Shaping a nanobody against a Zetaproteobacteria protein

The target was a Fis-type helix-turn-helix protein from Zetaproteobacteria, and the sequence used may be just one of its domains. The site lay mostly on two helical stretches, where acidic side chains sat beside hydrophobic ones. The binder was a 113-residue nanobody.

Target sequence: MKRILVIEDQTSIREIVSDLLREFELADTVAEADSIEQARQLLADACWDAIITDMSLSDGNILDLIESMQLQGYAFPPILLMSGFLYGESELRARKTGIRHILSKPFVPSKLIDCVQLMLESGRHAK

Starting nanobody: DVQLQASGGGSVQAGGSLRLSCVASQNISDLAMFGWYRQVPGSQRERVALIADDRILYAGSVEGRFTISRDNAKNSIYLQMNNLKPEDSAVYYCRAKLRRVYWGQGTQVTVSS

A model of the two together, with the target as the first chain:
């Protein structure tokens, strides 16, 4: 059973991502967060097989949350980072947290589906 | 609001073919997801075929017999149904995900043995 967390403050983007995950059978459970604070709560309360997140949300940058939780010993599942502006230091920072999957915004549905399938298969290859 | 008009249903003998059409009232985009679903009375609506960009998913029971396609110039989604079986009899609904989910009114397909 695949549990995926979608973190995105723009309602239309969040809903299309969630619908694609459900309808193409990429996830059995999809939860949504529209802010870093909501994401923090969901990450604390449950385990996830993958996270799909925007880089910038209305209440901050997701990398701040990821870094702080990693310092506290949290082991993140695979993360797909959606970003329209990934330059220099931000790109290096994302890579240092262990993020291997980046999707440029704007994106078409097929690229999201491909990224998610690759991301979930990579996790399975670790046994 | 987007309106979806489904058509092309009818009665056909087993082994026959039908082509369903779904016309949207507004311009559709590559970011939209479209599908065909079907329902028999007393059952849940089941997914038959999906298309999102160039990705297509079919229900196992129709794979190889049904083909979903889209024509953006006509704002239309199609379902070509070949080698129809009595168990394909249902009301067929088109679905679009744009800003929100929209459903067509349904078109009846009846396949007699």
């Amino acid at each position: 059973m695949k549990r995926i967390l979608v973190i995105e403050d723009q309602t239309s983007i969040r809903e299309i991502v969630s619908d694609l995950l459900r309808e193409f059978e990429l996830a059995d459970t999809v939860a949504e967060a529209d802010s870093i604070e909501q994401a923090r709560q969901l990450l604390a309360d449950a385990c996830w097989d993958a996270i799909i997140t925007d880089m910038s949300l209305s209440d901050g940058n997701i990398l701040d949350l990821i870094e702080s939780m990693q310092l506290q010993g949290y082991a993140f599942p695979p993360i797909l980072l959606m970003s329209g502006f990934l330059y220099g230091e931000s790109e290096l920072r994302a890579r240092k947290t262990g993020i291997r999957h980046i999707l440029s915004k704007p994106f078409v549905p097929s690229k999201l589906i491909d990224c998610v399938q690759l991301m979930l298969e990579s996790g399975r290859h670790a046994k | 609001d987007v309106q979806l008009q489904a058509s092309g249903g009818g009665s056909v003998q087993a082994g026959g073919s039908l082509r369903l059409s779904c016309v949207a009232s507004q311009n559709i985009s590559d970011l939209a997801m479209f599908g065909w679903y079907r329902q028999v009375p007393g059952s849940q609506r089941e997914r038959v075929a999906l298309i999102a960009d160039d990705r297509i998913l079919y229900a196992g029971s129709v794979e190889g017999r049904f083909t979903i396609s889209r024509d953006n110039a006509k704002n239309s989604i199609y379902l070509q149904m070949n080698n129809l079986k009595p168990e394909d009899s249902a009301v067929y609904y088109c679905r679009a995900k744009l800003r929100r989910v929209y459903w067509g009114q349904g078109t009846q397909v009846t396949v007699s043995s």

Residues are numbered sequentially along each chain, not by an antibody scheme. On the target, one stretch ran from Ser12 to Glu25 and the other from Val108 to Asp114. The starting nanobody met the first with CDR1, CDR3 and part of its framework, while CDR2 reached across both.

Every structure and every effect of a swap described here was computed, not measured. Each mutant was built on the best design up to that point, called the working design, and compared with it.

Mutant 1. With tyrosine in place of Ala52, the nanobody was predicted to engage the target far less well than the starting design did. This CDR2 alanine had rested against the target's Phe24, and the mutant could not be placed reliably on the target. An aromatic ring was probably too much for the space a methyl group had occupied. Alanine stayed.

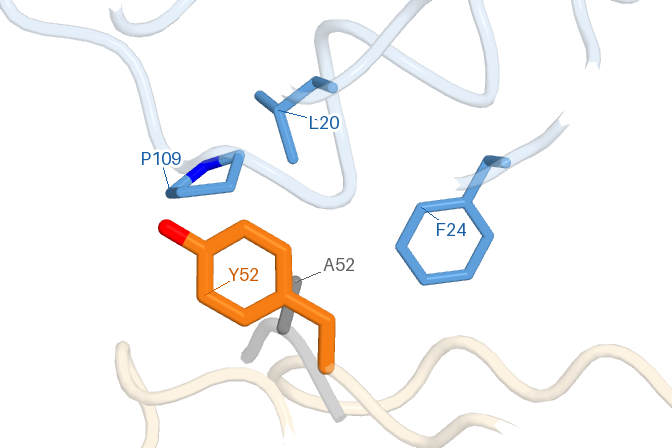
Tyrosine (orange) in place of the binder's Ala52 (gray), with the target's Leu20, Phe24 and Pro109 in blue. The close-ups each come from a single predicted structure, whose polar contacts are dashed; the discussion ignores those that don't recur across predictions.

Mutant 2. Given tyrosine in place of Asp54, the nanobody was expected to bind about as well as the working design. The CDR2 aspartate had only grazed the target's Ser110, whereas tyrosine lay against Ser110 and Asp114 and hydrogen-bonded to the latter. The binder's Arg55 also gained a hydrogen bond to the target's Gln117, but its Lys97 lost hold of Glu15. Gains and losses may have cancelled, and the swap was not kept.

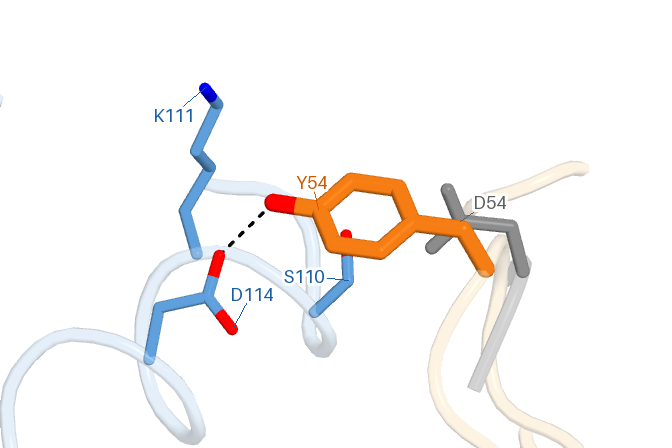
Tyrosine in place of the binder's Asp54, with the target's Ser110, Lys111 and Asp114.

Mutant 3. Proline in place of Leu31, valine in place of Ala52 and tyrosine in place of Arg55 together sent predicted binding down. Leu31, in CDR1, had brushed the target's Ile16, Phe107 and Pro109. Arg55, in CDR2, had lain along Phe24, Ser110 and Ile113 and formed a salt bridge with Asp114. The mutant's position was too uncertain to read new contacts. Proline restricts a loop's backbone and tyrosine carries no positive charge, but no single swap could be blamed. All three were dropped.

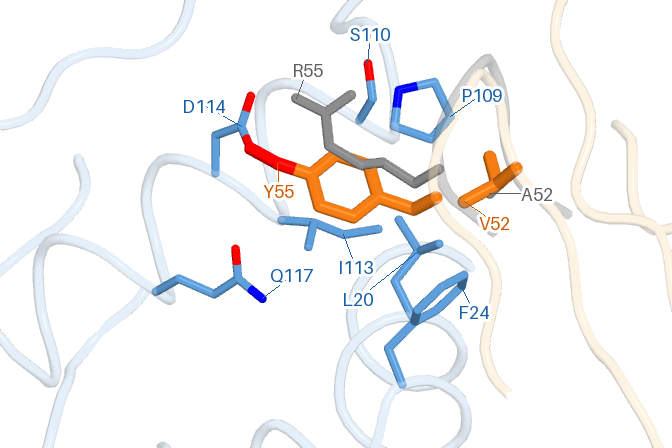
Tyrosine in place of the binder's Arg55 and valine in place of its Ala52, with target residues including Phe24, Pro109 and Asp114.

Mutant 4. Incorporating lysine in place of Arg95 left predicted affinity essentially unaltered. This CDR3 arginine had paired with the target's Asp19. Lysine paired with Glu23 instead, while the binder's Lys97 took up a salt bridge to Asp19 and lost its close fit against Glu15. The acidic patch seemed to let positive side chains trade partners at little cost. Arginine stayed.

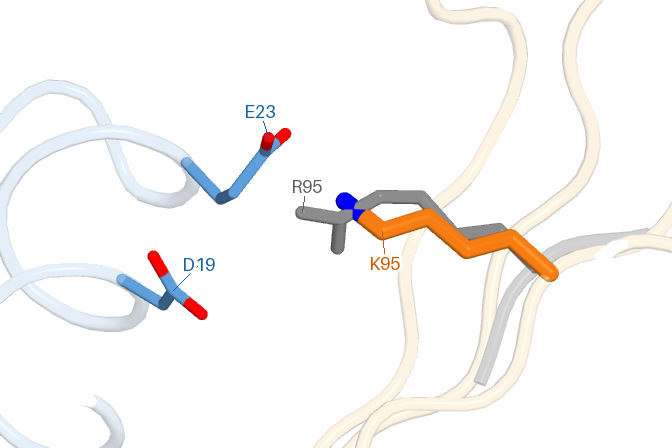
Lysine in place of the binder's Arg95, with the target's Asp19 and Glu23.

Mutant 5. Leucine in place of Ile56 left modelled binding about where it was. Both side chains made only glancing contact with the target's Phe24, so reshaping this CDR2 residue probably changed little that the target could feel. The working design kept isoleucine.

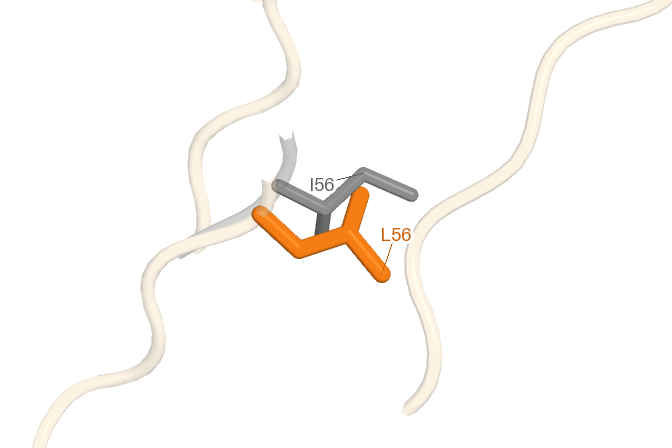
Leucine in place of the binder's Ile56, with no target residue near enough to be drawn.

Mutant 6. With valine in place of Asp53, predicted binding held. The CDR2 aspartate had touched the target's Val108, Pro109 and Ser110 and hydrogen-bonded to the serine. Valine kept only Pro109, but the binder's neighbouring Asp54 stepped in to bond with Ser110, which may have compensated. Elsewhere, the binder's Met33, Tyr37 and Arg47 lost contacts with the target's Phe24, Glu23 and Glu25, respectively, without an evident net penalty. The swap was not adopted.

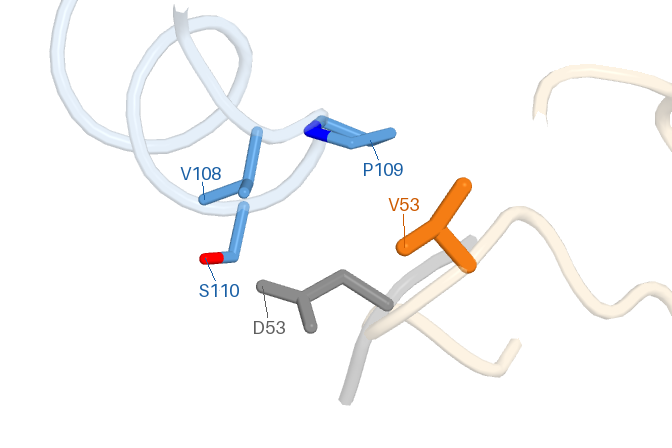
Valine in place of the binder's Asp53, with the target's Val108, Pro109 and Ser110.

Mutant 7. With histidine in place of Arg95, the target was engaged less well in the prediction. The arginine's salt bridge to the target's Asp19 vanished, and histidine found no lasting partner. The binder's Lys97 shifted to Asp19, giving up Glu15. Since lysine had been tolerated at position 95, the likely shortcoming was that histidine is shorter and mostly uncharged at neutral pH. Arginine remained.

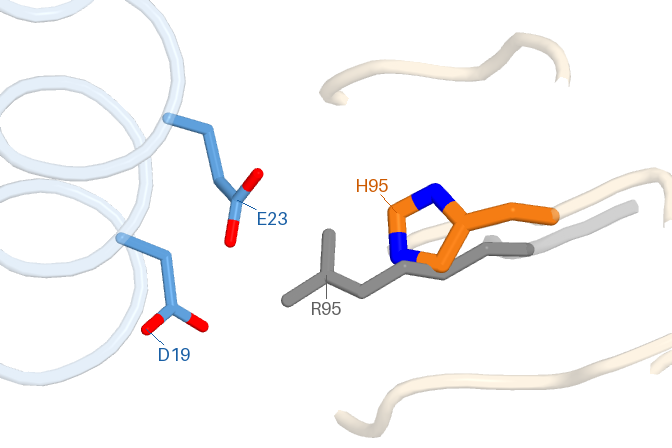
Histidine in place of the binder's Arg95, with the target's Asp19 and Glu23.

Mutant 8. Given tyrosines in place of Asp53, Arg55 and Lys97, the nanobody was expected to fall far short of the working design. The original residues had supplied a hydrogen bond to the target's Ser110 and salt bridges to Asp114 and Glu15, and no trustworthy arrangement emerged without them. Adding bulky rings while removing positive charge plausibly suited this acidic site poorly, though the swaps could not be judged separately. None was kept.

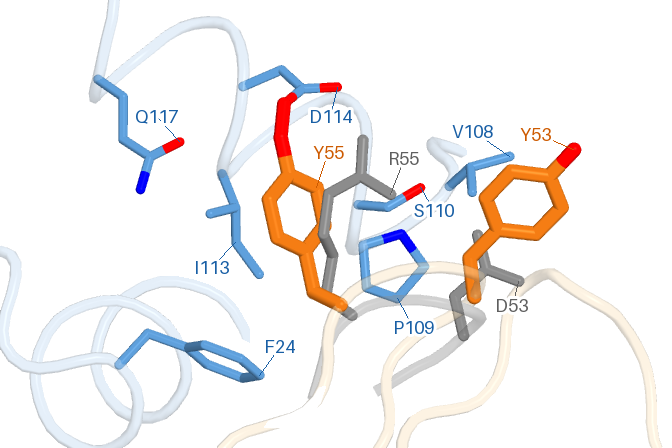
Tyrosines in place of the binder's Arg55 and Asp53, with target residues including Phe24, Ser110 and Asp114.

Mutant 9. Valine in place of Ala52, this time alone, sent predicted binding sharply up. Where alanine had reached only the target's Phe24, valine also met Leu20 and Pro109. It seemed to fill a hydrophobic hollow too small for tyrosine. The binder's Leu31 settled against Pro109, and its Asp54 and Arg55 gained hydrogen bonds to Ser110 and Gln117. The gain came despite the binder's Arg95 leaving Asp19 for Glu23, and lost contacts with Glu15 and Glu25. Mutant 3 had evidently hidden a useful swap, and this became the working design.

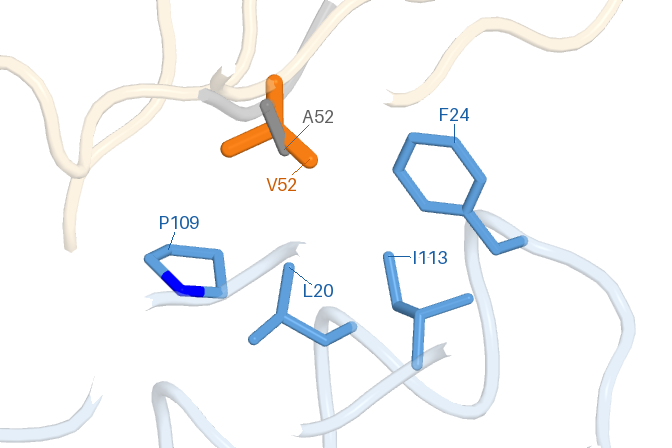
Valine in place of the binder's Ala52, with the target's Leu20, Phe24, Pro109 and Ile113.

Mutant 10. Incorporating alanine in place of Val52, lysine in place of Arg55 and tyrosine in place of Arg99 greatly reduced predicted affinity. Alanine gave up the target's Leu20 and Pro109. Lysine preserved the salt bridge to Asp114 but not the hydrogen bond to Gln117. In CDR3, tyrosine still touched Ser12 but lost the arginine's salt bridge to Glu15. Undoing the valine probably accounted for much of the drop, given mutant 9, though the other swaps may have contributed. The working design stood.

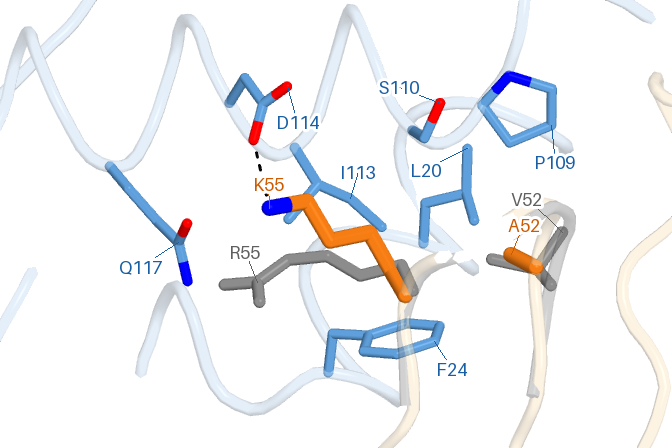
Lysine in place of the binder's Arg55 and alanine in place of its Val52, with target residues including Leu20, Phe24, Pro109 and Asp114.

Mutant 11. Phenylalanine in place of Leu50 shifted modelled binding strongly for the worse. This CDR2 leucine had nestled against the target's Glu23 and Phe24, and the mutant had no dependable placement. Both residues are hydrophobic, so shape was the likelier problem, with a broad, rigid ring crowding the interface. Leucine stayed.

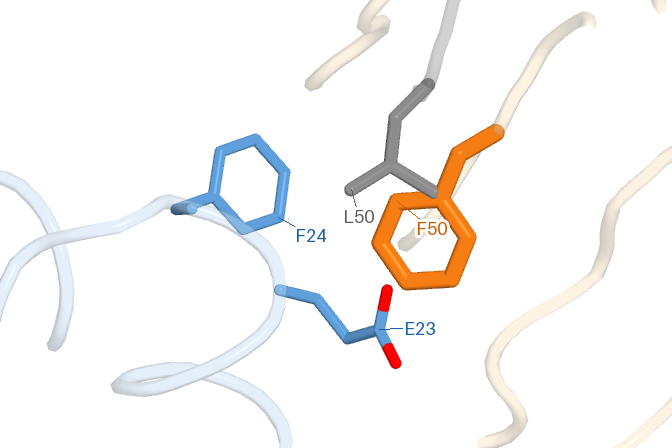
Phenylalanine in place of the binder's Leu50, with the target's Glu23 and Phe24.

Mutant 12. With arginine in place of Lys97, predicted binding improved. In the working design, this CDR3 lysine had bridged to the target's Asp19 and Glu23. Arginine bridged to Glu15 and Asp19 and lay against both, as well as Ile16. Its longer reach and flat, charged tip probably fitted the helix better. The framework's Tyr37 and Arg47 also closed in on Glu23, although the binder's Arg95 lost its bridge there and the hydrogen bonds from its Asp54 and Arg55 lapsed. The swap joined Val52 in the working design.

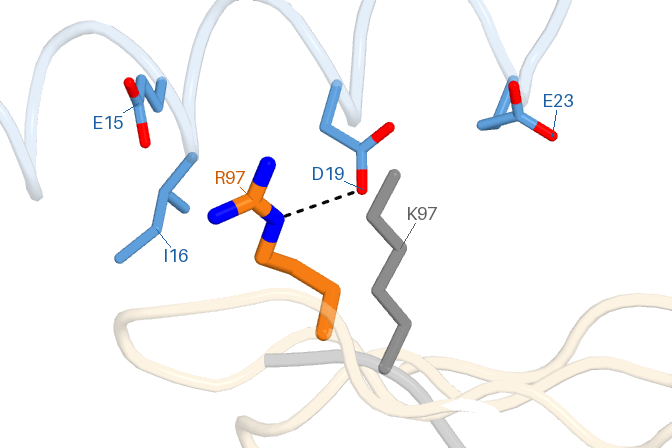
Arginine in place of the binder's Lys97, with the target's Glu15, Ile16, Asp19 and Glu23.

Mutant 13. With serine in place of Arg97, the nanobody was predicted to engage the target far more weakly. Serine managed a hydrogen bond to the target's Asp19, but the salt bridges and the snug contact along Glu15, Ile16 and Asp19 were gone. Polarity alone apparently could not replace length and positive charge. Arginine was retained.

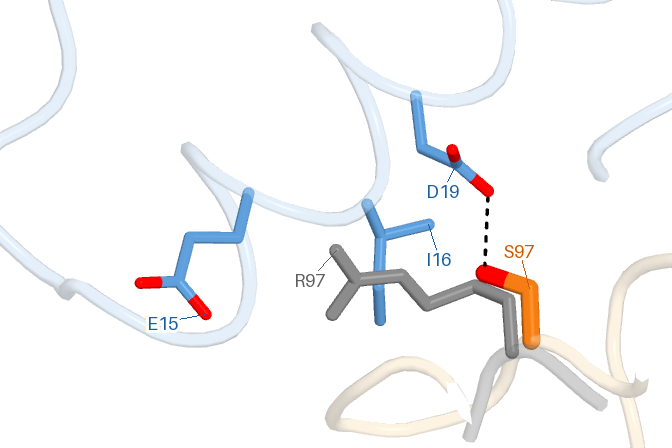
Serine in place of the binder's Arg97, with the target's Glu15, Ile16 and Asp19.

Mutant 14. Given isoleucine in place of Leu98, the nanobody was expected to fall short of the working design. Either residue only skimmed the target's Ile16, so direct contacts did not explain the result. The binder's Arg99 slipped off Ser12 and its Tyr37 sat less closely against Glu23, hinting that branching nearer the backbone disturbed CDR3. Leucine stayed.

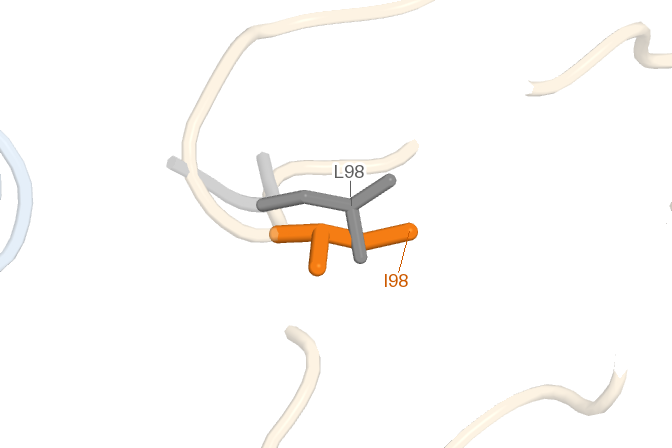
Isoleucine in place of the binder's Leu98, with no target residue close enough to appear.

Mutant 15. Phenylalanine in place of Leu57 brought predicted binding down. At this CDR2 position, both side chains leaned on the target's Phe24 and Glu25, so the contacts offered no clear reason. The ring may simply have fitted less comfortably, and it was not kept.

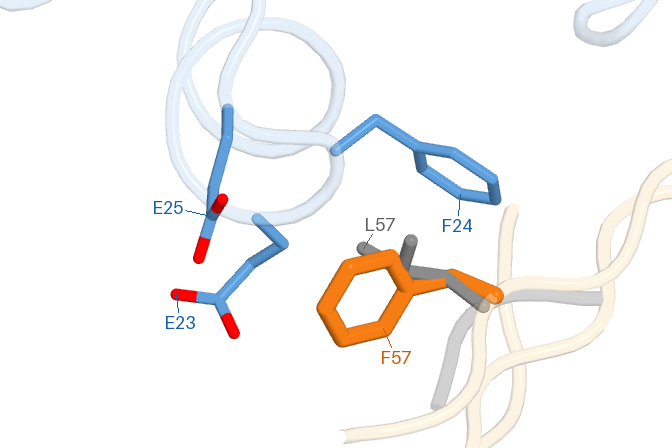
Phenylalanine in place of the binder's Leu57, with the target's Glu23, Phe24 and Glu25.

Mutant 16. Incorporating valine in place of Ala32, alanine in place of Val52 and lysine in place of Arg55 boosted predicted affinity. Ala32, in CDR1, had made no consistent contact, but valine there met the target's Ile16, Leu20 and Pro109. Position 52 withdrew from Pro109 and kept Phe24, while Lys55 preserved the arginine's contacts, including the bridge to Asp114. The binder's Asp53 gained contact with Pro109, and its Arg97 eased away from Glu15. Val32 may have taken over the hydrophobic job of Val52 from another loop. That would fit the poor showing of mutant 10, which shared the other two swaps, but Val32 was never tried alone. All three swaps were carried forward.

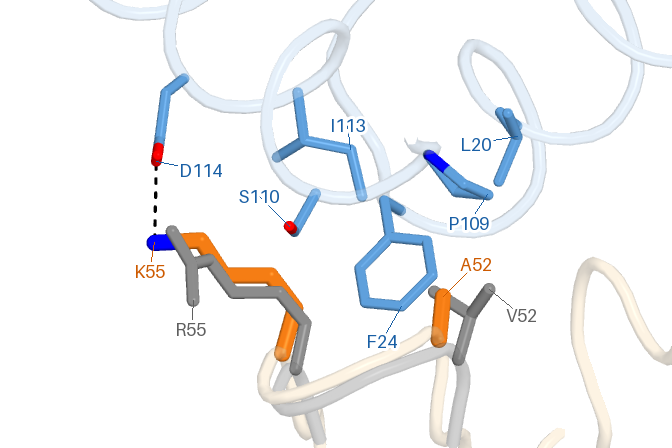
Lysine in place of the binder's Arg55 and alanine in place of its Val52, with target residues including Leu20, Phe24, Pro109 and Asp114.

That last mutant was the best design overall, with a confidently modelled interface and far better predicted binding than the start. It differed from the starting nanobody by valine in place of Ala32, lysine in place of Arg55 and arginine in place of Lys97.

Final nanobody: DVQLQASGGGSVQAGGSLRLSCVASQNISDLVMFGWYRQVPGSQRERVALIADDKILYAGSVEGRFTISRDNAKNSIYLQMNNLKPEDSAVYYCRARLRRVYWGQGTQVTVSS

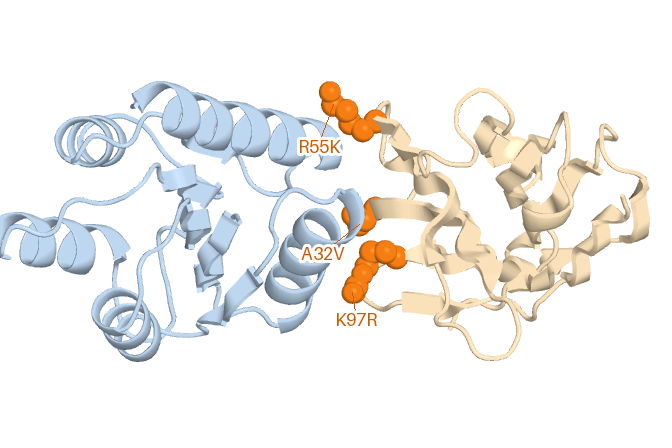
The whole final complex, with the target in pale blue, the binder in pale orange and the side chains that differ from the start as orange spheres.

The predictions favored a binder that covered the target's hydrophobic patch with modest aliphatic side chains. Valine reached Leu20 and Pro109 from binder position 52 or, in the best design, from position 32. Around the target's Phe24, the binder's Met33, Leu50, Ala52 and Leu57 completed the cover.

They also favored long, positive side chains facing the target's acids. On the binder, that meant arginine at 97 for Asp19, arginine or lysine at 95 for Asp19 or Glu23, and either at 55 for Asp114. The framework's Tyr37 and Arg47 held Glu23, with Arg47 also reaching Glu25, and a CDR2 aspartate bonded to Ser110.

The changes to avoid, by these predictions, were aromatic rings at binder positions 50, 52 and 57, shorter uncharged residues at 95 and 97, and isoleucine at 98. The swaps tried singly at 53, 54 and 56 made little difference.